The target was a bacterial YodC family protein with this sequence: MYTRENQFNVGDIVRLKSGGPDMTVQSVEKSSTGLAIDAPREFNGYYICQWFAGKKLEKGRFPEESLESVNK

The starting binder was a nanobody (VHH), numbered sequentially along its chain: QVQLVESGGGLVQPGGSLRLSCVASGFTDSIDIVSETGWFRQAPGKEREGLSRIDNGPDGTTSYSDSVKGRFTISRDNAKNTVYLQMNSLKPEDTAVYYCARWEFDSTSDRYYDYWGQGTQVTVSS

Folding the sequences together gives this model.
């Protein structure tokens, strides 16, 4: 019903609350909020994050609830 | 090439039912792309109106306009890349061209892309 505000921004450093590597928020995922052709698109609760495993760039899609800020 | 193809329209009497299909082809599956599919309709002389929407992701969240809630049901079959609109209890005022549409958000470019089918005619008349 109500819009959801993203806790993290593109470029923020986050990690999974369960552990694992520091990750960079690549994008804040957005979805349509209504049925009109021009309905606003807003944060849908998910982020795409990146991290390196050695020299290999990895990506993942994560719900906000699984993430915490690293630099607090 | 990406395309959306509607089918299942036609002539039906009031109180009848139809099921529309929207087959999507050529779209890329990617973690970077989130998409939704919806149904719209446009009657002569009126603005195109949104009827229903389904998230193409794992949750499959749906929404409906008040004008069709309880009568129309959106659903999907991901194995067939198909989204359906089951239309029950049809009324003459449901007469329109029905369109499926797909919205994609590409997280790598922070851009939205809209794709539309060509439309299928639904006529509800006694």
């Amino acid at each position: 019903m109500y819009t959801r505000e993203n806790q993290f921004n593109v470029g923020d450093i986050v990690r999974l609350k369960s552990g694992g590597p520091d990750m960079t928020v690549q994008s804040v995922e957005k979805s349509s909020t209504g049925l009109a052709i021009d309905a606003p698109r807003e944060f849908n609760g998910y982020y795409i994050c990146q991290w390196f495993a050695g020299k290999k760039l990895e990506k993942g899609r994560f719900p906000e609830e699984s993430l915490e800020s690293v630099n607090k | 090439q990406v395309q959306l193809v509607e089918s299942g329209g036609g002539l039906v009497q009031p109180g009848g039912s139809l099921r529309l299909s929207c087959v999507a082809s050529g779209f890329t599956d990617s973690i970077d792309i989130v998409s939704e599919t919806g149904w719209f309709r446009q009657a002569p002389g009126k603005e195109r109106e949104g009827l229903s929407r389904i998230d193409n992701g794992p949750d499959g969240t749906t929404s409906y306009s008040d004008s069709v809630k309880g009568r129309f049901t959106i659903s999907r079959d991901n194995a067939k890349n198909t989204v359906y609109l089951q239309m029950n209890s049809l009324k003459p005022e449901d007469t329109a061209v029905y369109y499926c549409a797909r919205w994609e958000f590409d997280s790598t470019s922070d851009r939205y892309y809209d794709y539309w089918g060509q439309g299928t005619q639904v006529t509800v008349s006694s």

All structures and effects on binding described here were computed predictions, not laboratory measurements.

The first step combined p.Arg53Tyr in the binder's CDR2 with p.Tyr112Gln in its CDR3, and ranked worse than the parent (the best design so far, here the starting one). Binder Arg53 had hydrogen-bonded to target Ser32 and the Gly34 backbone while resting against Ser32 and Leu35, and binder Tyr112 had lain against target Arg41. The variant could not be placed reliably on the target, so its contacts were unknown and neither substitution could be singled out. Both were discarded.

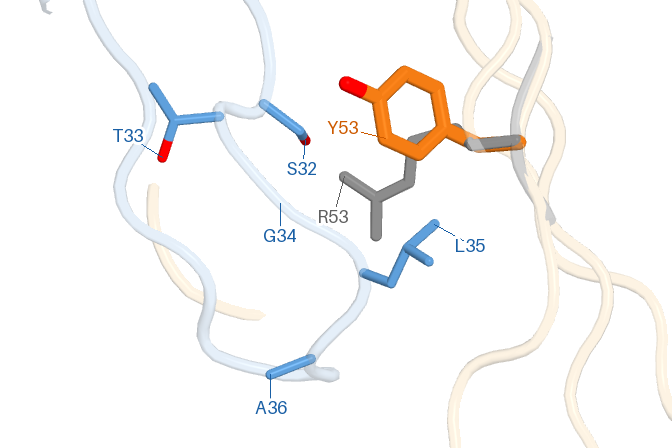
The p.Arg53Tyr variant laid onto the parent's pose, with the old side chain gray, the new one orange and target residues Ser32 to Ala36 blue. Each close-up shows one of several predicted models, with close polar atoms joined by dashes; a bond that most other predictions lack is treated as absent in the text.

In step 2, p.Glu36Asp in CDR1 and p.Arg53Lys were predicted to be tolerated. Binder Glu36 had hydrogen-bonded to target Ser31 and Ser32, which the shorter aspartate scarcely reached. Binder Lys53 lacked arginine's bond to target Gly34, but bonded to the target's Ser32 backbone and stayed against Leu35. Binder Phe105 also lost contact with target Glu29. Lysine, long and positive like arginine, may have preserved enough of the original role. With no net gain, the parent was retained.

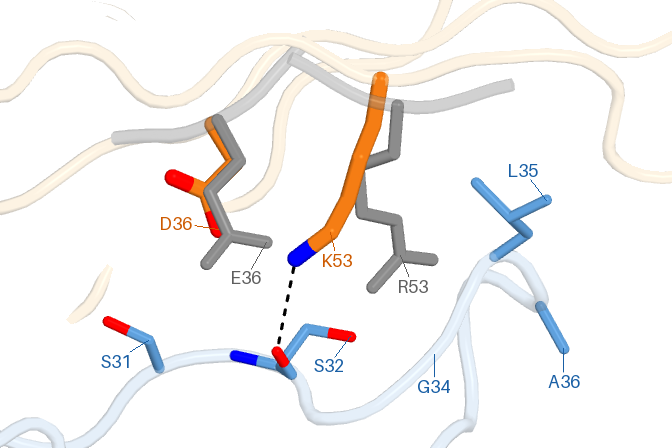
Binder substitutions p.Arg53Lys and p.Glu36Asp with target Ser31, Ser32, Gly34, Leu35 and Ala36.

Step 3 paired p.Ser107Pro with p.Tyr112Glu, both in CDR3, and was predicted to diminish binding. Binder Ser107 had only grazed target Gln26, Ser27 and Ile48, whereas binder Tyr112 had packed against target Arg41. Proline restricts a loop's backbone, and glutamate lacks tyrosine's flat packing surface, but without a dependable model of the complex either explanation was conjecture. Neither substitution was kept.

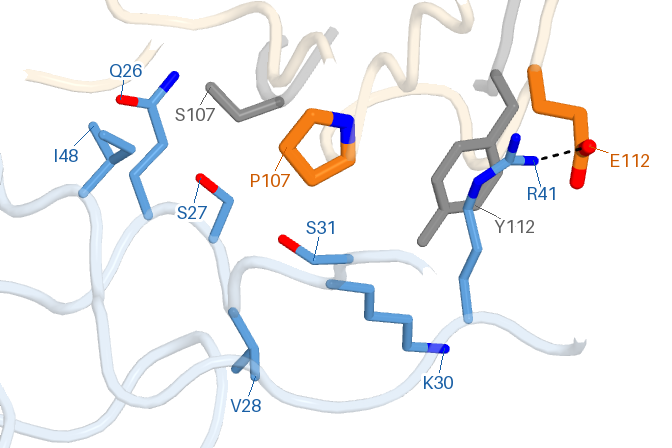
Binder substitutions p.Ser107Pro and p.Tyr112Glu with target residues including Gln26, Ser27, Arg41 and Ile48.

With p.Gly57Arg in CDR2 and p.Trp103Phe in CDR3, step 4 ranked better. Binder Gly57 had made no lasting contact, whereas arginine formed a salt bridge with target Glu29 and packed against both Glu29 and the like-charged Arg61. Binder Trp103 had rested on target Arg41, but the smaller phenylalanine only brushed target Ile37. Binder Phe105 switched from target Glu29 to Arg41, and binder Ile31 gained contact with target Ile48. The hydrogen bond from binder Glu36 to target Ser31 was lost, as was the salt bridge from binder Asp114 to target Arg41. The new contacts plausibly outweighed these losses, although the two substitutions could not be judged separately. Both entered the new parent.

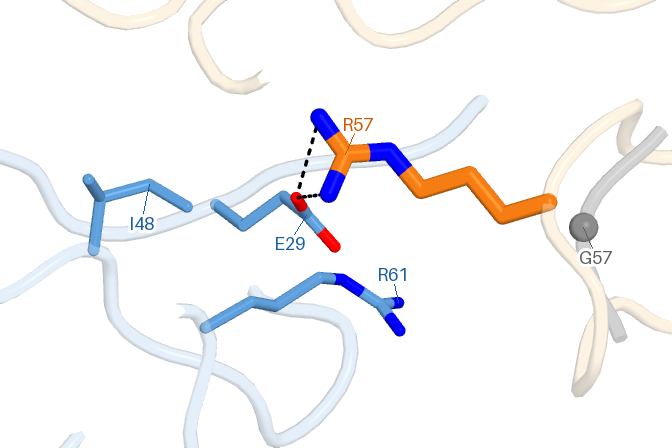
Binder substitution p.Gly57Arg with target Glu29, Ile48 and Arg61.

Step 5 introduced p.Ser107Thr and p.Tyr112Gln, a pair predicted to boost binding. Where binder Ser107 had hardly met target Ser27, threonine hydrogen-bonded to it and packed against target Glu29, perhaps helped by its extra methyl group. Binder Tyr112, which in this parent bonded to the backbone of target Ile37, gave way to a glutamine that bonded to target Arg41. Both were carried forward. Glutamine here was thus compatible with an improvement, which cast some suspicion on p.Arg53Tyr in step 1.

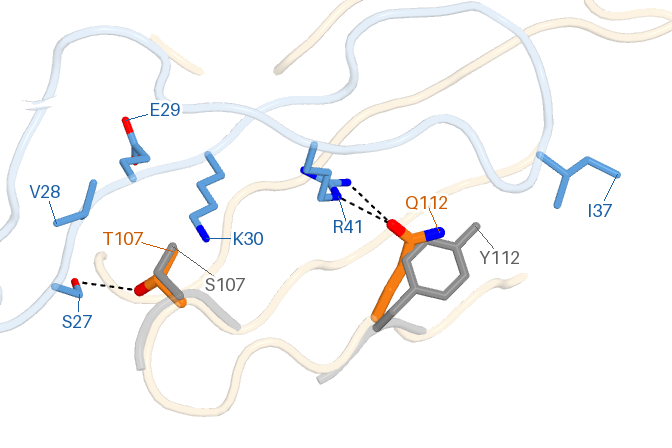
Binder substitutions p.Ser107Thr and p.Tyr112Gln with target residues including Ser27, Glu29, Ile37 and Arg41.

The CDR3 substitution of step 6, p.Asp114Trp, was predicted to be damaging. Tryptophan packed against target Ile37, which aspartate had only skimmed. Binder Glu36 and Asp55 also gained contacts with target Ser31, and the backbone of binder Asn56 bonded to target Arg61. However, binder Arg57 lost both its salt bridge to target Glu29 and its packing against target Arg61. The bulky ring may have shifted the binder, gaining local contact at a greater cost elsewhere. The parent stood.

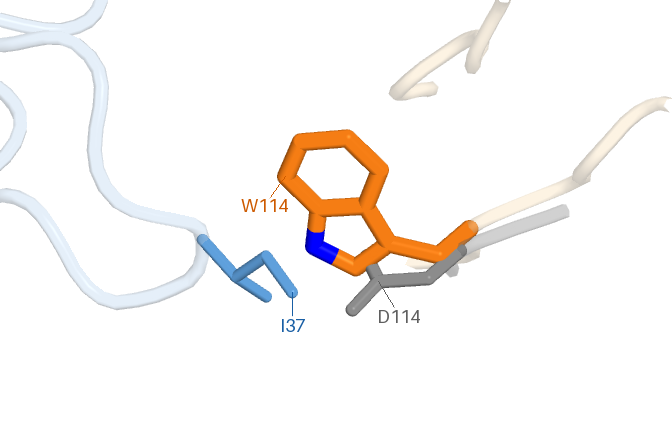
Binder substitution p.Asp114Trp with target Ile37.

In step 7, p.Asp110Glu in CDR3 was predicted to be advantageous. Binder Asp110 had no stable partner, whereas glutamate formed a salt bridge with target Lys30. Because the charge was unchanged and nothing else was substituted, the likely explanation was reach: one more methylene group brought the carboxylate within range of the lysine. This variant became the parent.

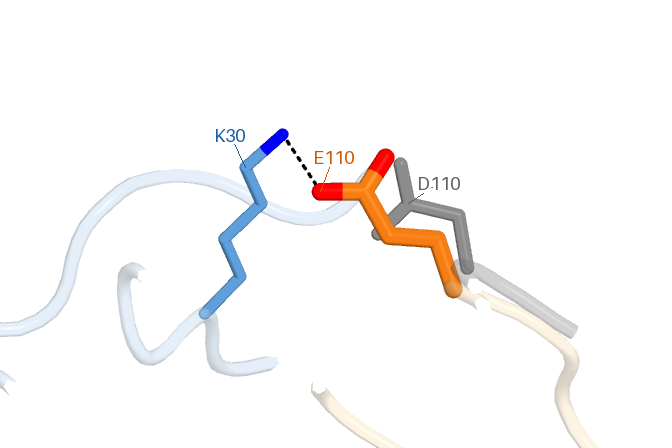
Binder substitution p.Asp110Glu with target Lys30.

Step 8, comprising p.Arg57Lys and the CDR3 substitution p.Phe105Leu, ranked far worse. Binder Lys57 still lay against target Arg61 but did not reproduce arginine's salt bridge with target Glu29. Binder Phe105 had packed against target Lys30 and Arg41, and leucine held neither. Binder Thr107 also came away from target Glu29, and binder Glu110 from target Lys30, although binder Arg53 regained contacts with target Gly34 and Leu35. Two chemically conservative substitutions thus appeared to unsettle a wider network, with the share of each unresolved. They were dropped.

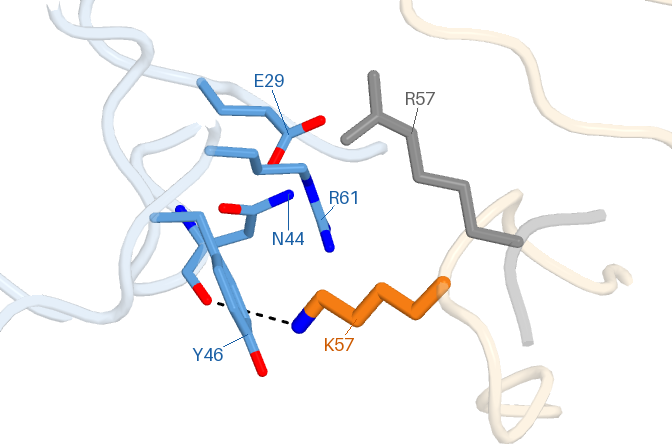
Binder substitution p.Arg57Lys with target Glu29, Asn44, Tyr46 and Arg61.

Tested alone in step 9, p.Arg53Ser was predicted to diminish binding. In the parent, binder Arg53 packed against target Ser32 and hydrogen-bonded to it and to the target's Ala36 backbone, despite lying near the positive target Arg41. Serine made only a glancing contact with target Leu35. It was probably too short to bond to this loop, and relief of charge repulsion evidently did not compensate. Arginine was retained.

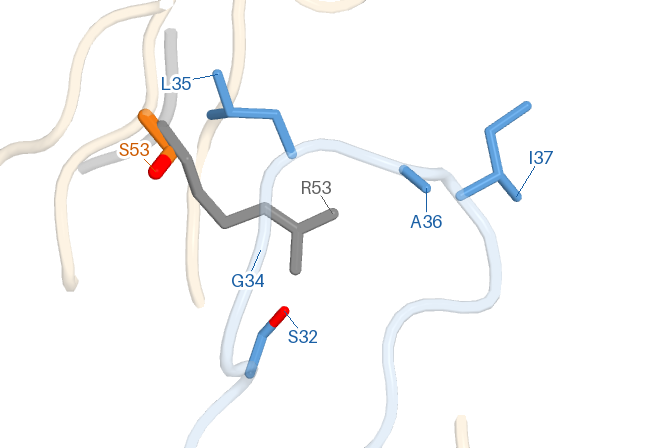
Binder substitution p.Arg53Ser with target Ser32 and Gly34 to Ile37.

Together, p.Arg57Asp and p.Glu110Asp ranked far worse in step 10. Reversing the charge at binder position 57 exchanged a salt bridge with target Glu29 for one with target Arg61. Binder Asp110 no longer reached target Lys30, and binder Thr107 lost its packing against target Glu29. Undoing step 7 probably accounted for part of the decline, leaving the separate effect of p.Arg57Asp uncertain. The parent was unchanged.

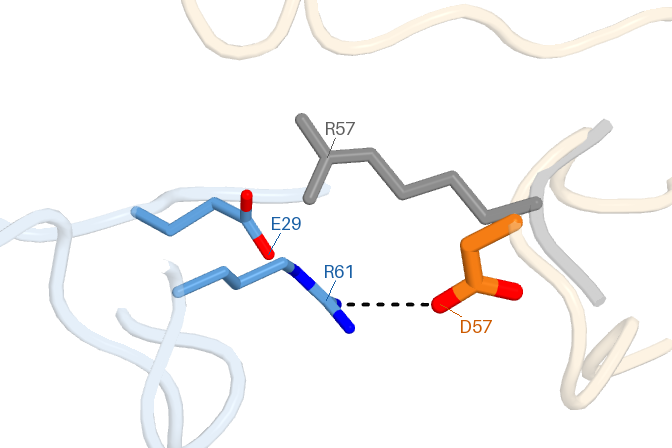
Binder substitution p.Arg57Asp with target Glu29 and Arg61.

Step 11 joined p.Ile31Gln in CDR1 to p.Phe105Ile and was predicted to be severely damaging. Binder Ile31 had packed across target strand residues Ile48, Lys59, Gly60 and Arg61, whereas the polar glutamine only grazed the first two. Binder Ile105 kept contact with target Arg41 but not Lys30. Binder Asp32 lost its hydrogen bond to target Gln26, and binder Glu36 its salt bridge to target Arg41, while binder Arg53 picked up target Gly34 and Leu35. Poorer nonpolar packing at either or both substituted sites was a plausible cause, and the pair was rejected.

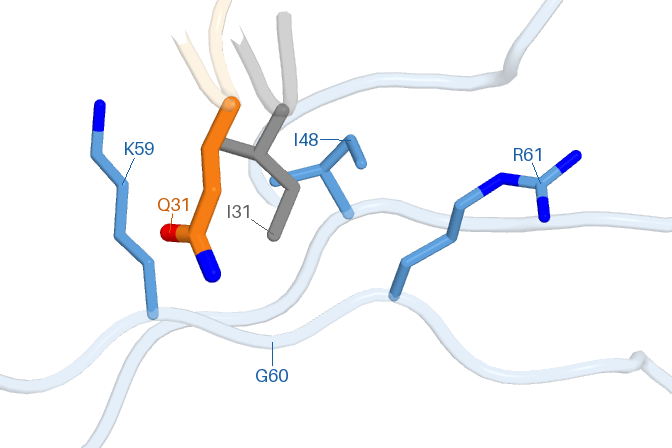
Binder substitution p.Ile31Gln with target Ile48, Lys59, Gly60 and Arg61.

In step 12, p.Pro58Asp in CDR2 ranked about level with the parent. Proline had made no persistent contact. Aspartate formed a salt bridge with target Arg61 but also sat near the negative target Glu29, so attraction and repulsion may have cancelled. The substitution was not adopted.

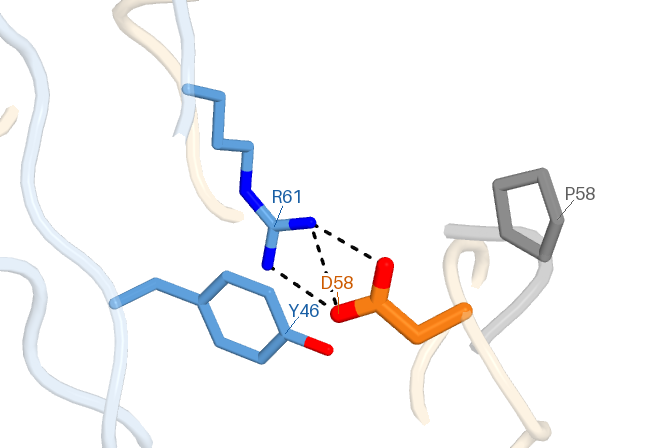
Binder substitution p.Pro58Asp with target Tyr46 and Arg61.

The CDR1 substitutions of step 13, p.Asp32Leu and p.Glu36Thr, were predicted to diminish binding greatly. Binder Asp32 had formed a hydrogen bond with target Gln26 and a salt bridge with target Lys59, while leucine offered only packing against target Gln26 and Ile48. Binder Glu36 had bonded to the side chain and backbone of target Ser32 and paired with target Arg41, while threonine found no steady partner. New packing between binder Asp59 and target Tyr46 was apparently a poor exchange for two acids facing positive residues. Neither substitution was carried forward.

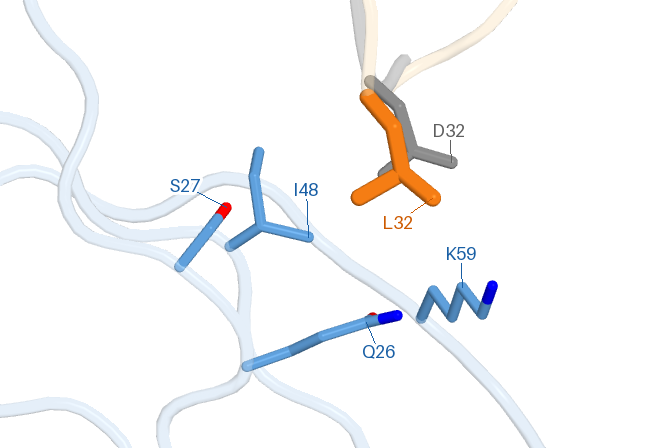
Binder substitution p.Asp32Leu with target Gln26, Ser27, Ile48 and Lys59.

Step 14 combined p.Arg57Tyr with p.Phe103Leu and ranked far worse. In the parent, binder Arg57 paired with target Glu29 and rested against target Arg61, and binder Phe103 packed against target Ile37. No trustworthy binding arrangement emerged for the variant, so contacts could not explain the decline or assign it to either substitution. The parent was kept.

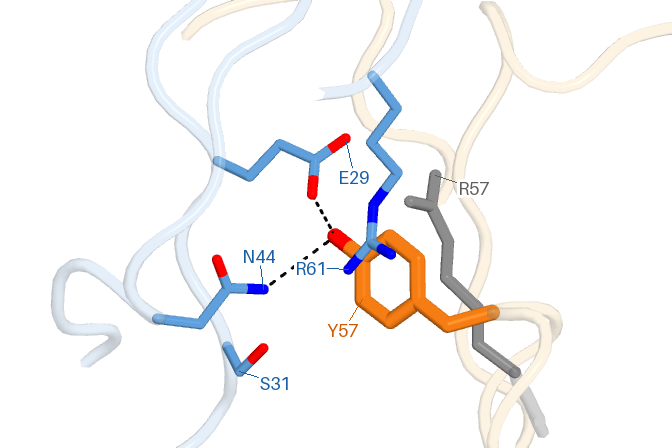
Binder substitution p.Arg57Tyr with target Glu29, Ser31, Asn44 and Arg61.

In step 15, p.Thr108Arg and p.Asp114Val, both in CDR3, were predicted to boost binding. Binder Thr108 had lightly touched target Gln26 and Ser27, and the longer arginine packed against Gln26, although close to the like-charged target Lys59. Binder Val114, like the aspartate before it, only brushed target Ile37. The added packing may have helped, as may removing a charge beside a nonpolar residue without adding tryptophan's bulk, but the contacts did not settle the matter. Both passed into the new parent.

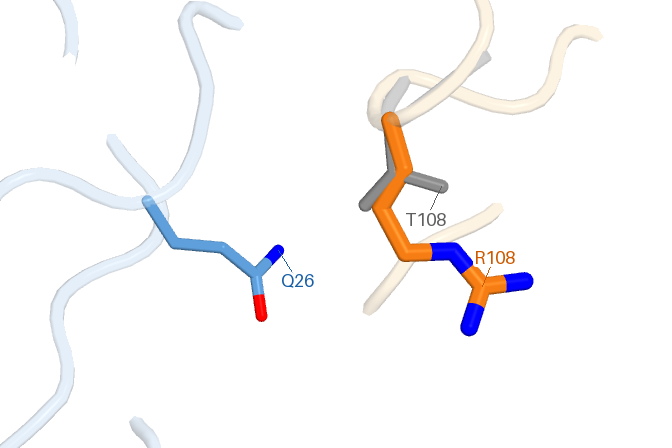
Binder substitution p.Thr108Arg with target Gln26.

For p.Asp32Glu with p.Gln112Phe, step 16 predicted sharply diminished binding. Binder Glu32 kept the salt bridge to target Lys59 but lost the hydrogen bond to target Gln26. Binder Phe112 packed against target Arg41 but could not replace glutamine's hydrogen bonds to that residue and the target's Ile37 backbone. Elsewhere, binder Glu36 gained contacts with target Ser31 and Ser32, while binder Arg57 parted from target Glu29 and Arg61. The combined loss of polar contacts probably mattered, and the pair was discarded.

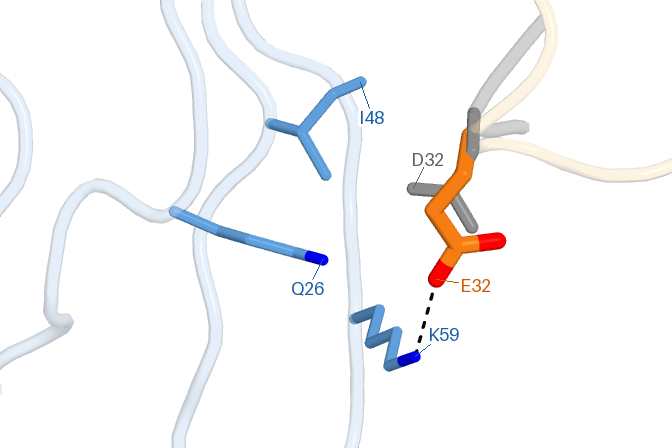
Binder substitution p.Asp32Glu with target Gln26, Ile48 and Lys59.

On its own in step 17, p.Arg57Tyr was predicted to be tolerated. Tyrosine replaced the salt bridge to target Glu29 with a hydrogen bond and still packed against target Arg61, now without like-charge repulsion. Binder Asp59 lost its hydrogen bond to target Tyr46 and its salt bridge to target Arg61. A positive charge at binder position 57 therefore seemed dispensable, which pointed toward p.Phe103Leu as the liability in step 14, although the parents differed. Arginine remained in place.

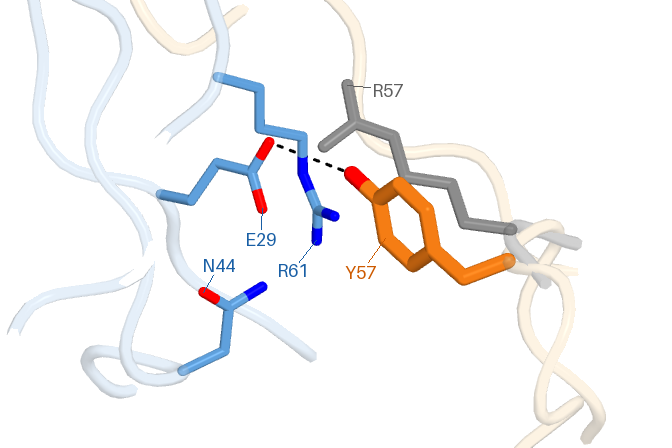
Binder substitution p.Arg57Tyr with target Glu29, Asn44 and Arg61.

The best design overall came from step 15 and ranked far better than the starting nanobody. It carried p.Gly57Arg, p.Trp103Phe, p.Ser107Thr, p.Thr108Arg, p.Asp110Glu, p.Tyr112Gln and p.Asp114Val, giving this sequence: QVQLVESGGGLVQPGGSLRLSCVASGFTDSIDIVSETGWFRQAPGKEREGLSRIDNRPDGTTSYSDSVKGRFTISRDNAKNTVYLQMNSLKPEDTAVYYCARFEFDTRSERQYVYWGQGTQVTVSS

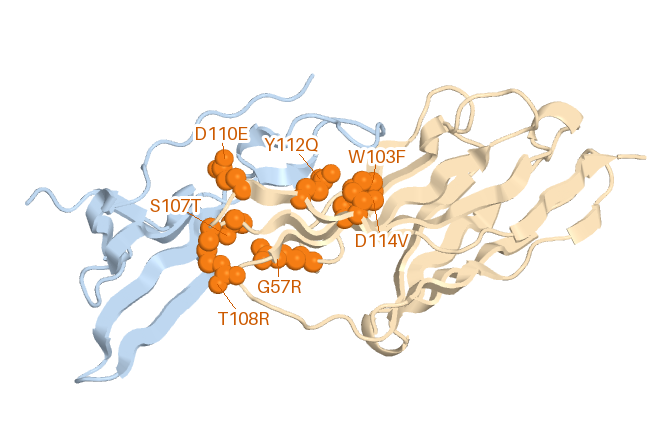
The whole final complex, with the target pale blue, the binder pale orange and side chains that differ from the start as orange spheres.

The predictions favored acids of suitable length opposite the target's positive residues: binder Asp32 at target Lys59, binder Glu36 at target Arg41, and binder Glu110 at target Lys30, the only gain traced to a single substitution. They also favored a long hydrogen-bond donor at binder position 53 for target Ser32 and the adjoining loop, and arginine or tyrosine at binder position 57 to engage target Glu29 and Arg61 together. Binder Thr107 and Gln112 supplied hydrogen bonds to target Ser27 and Arg41, respectively. The preferred packing placed binder Ile31 on the target strands around Ile48 and Gly60, binder Phe105 against target Lys30 and Arg41, binder Arg108 against target Gln26, and binder Phe103 with framework Phe40 and Trp116 around target Ile37.

The predictions disfavored serine at binder position 53, aspartate at 110 and tryptophan at 114. Less certainly, because the substitutions came in pairs, they argued against replacing binder Ile31 or Asp32, or trading the rings of binder Phe103 and Phe105 for aliphatic side chains. New contacts brought no predicted benefit when they came with an offsetting repulsion or displaced more valuable contacts elsewhere.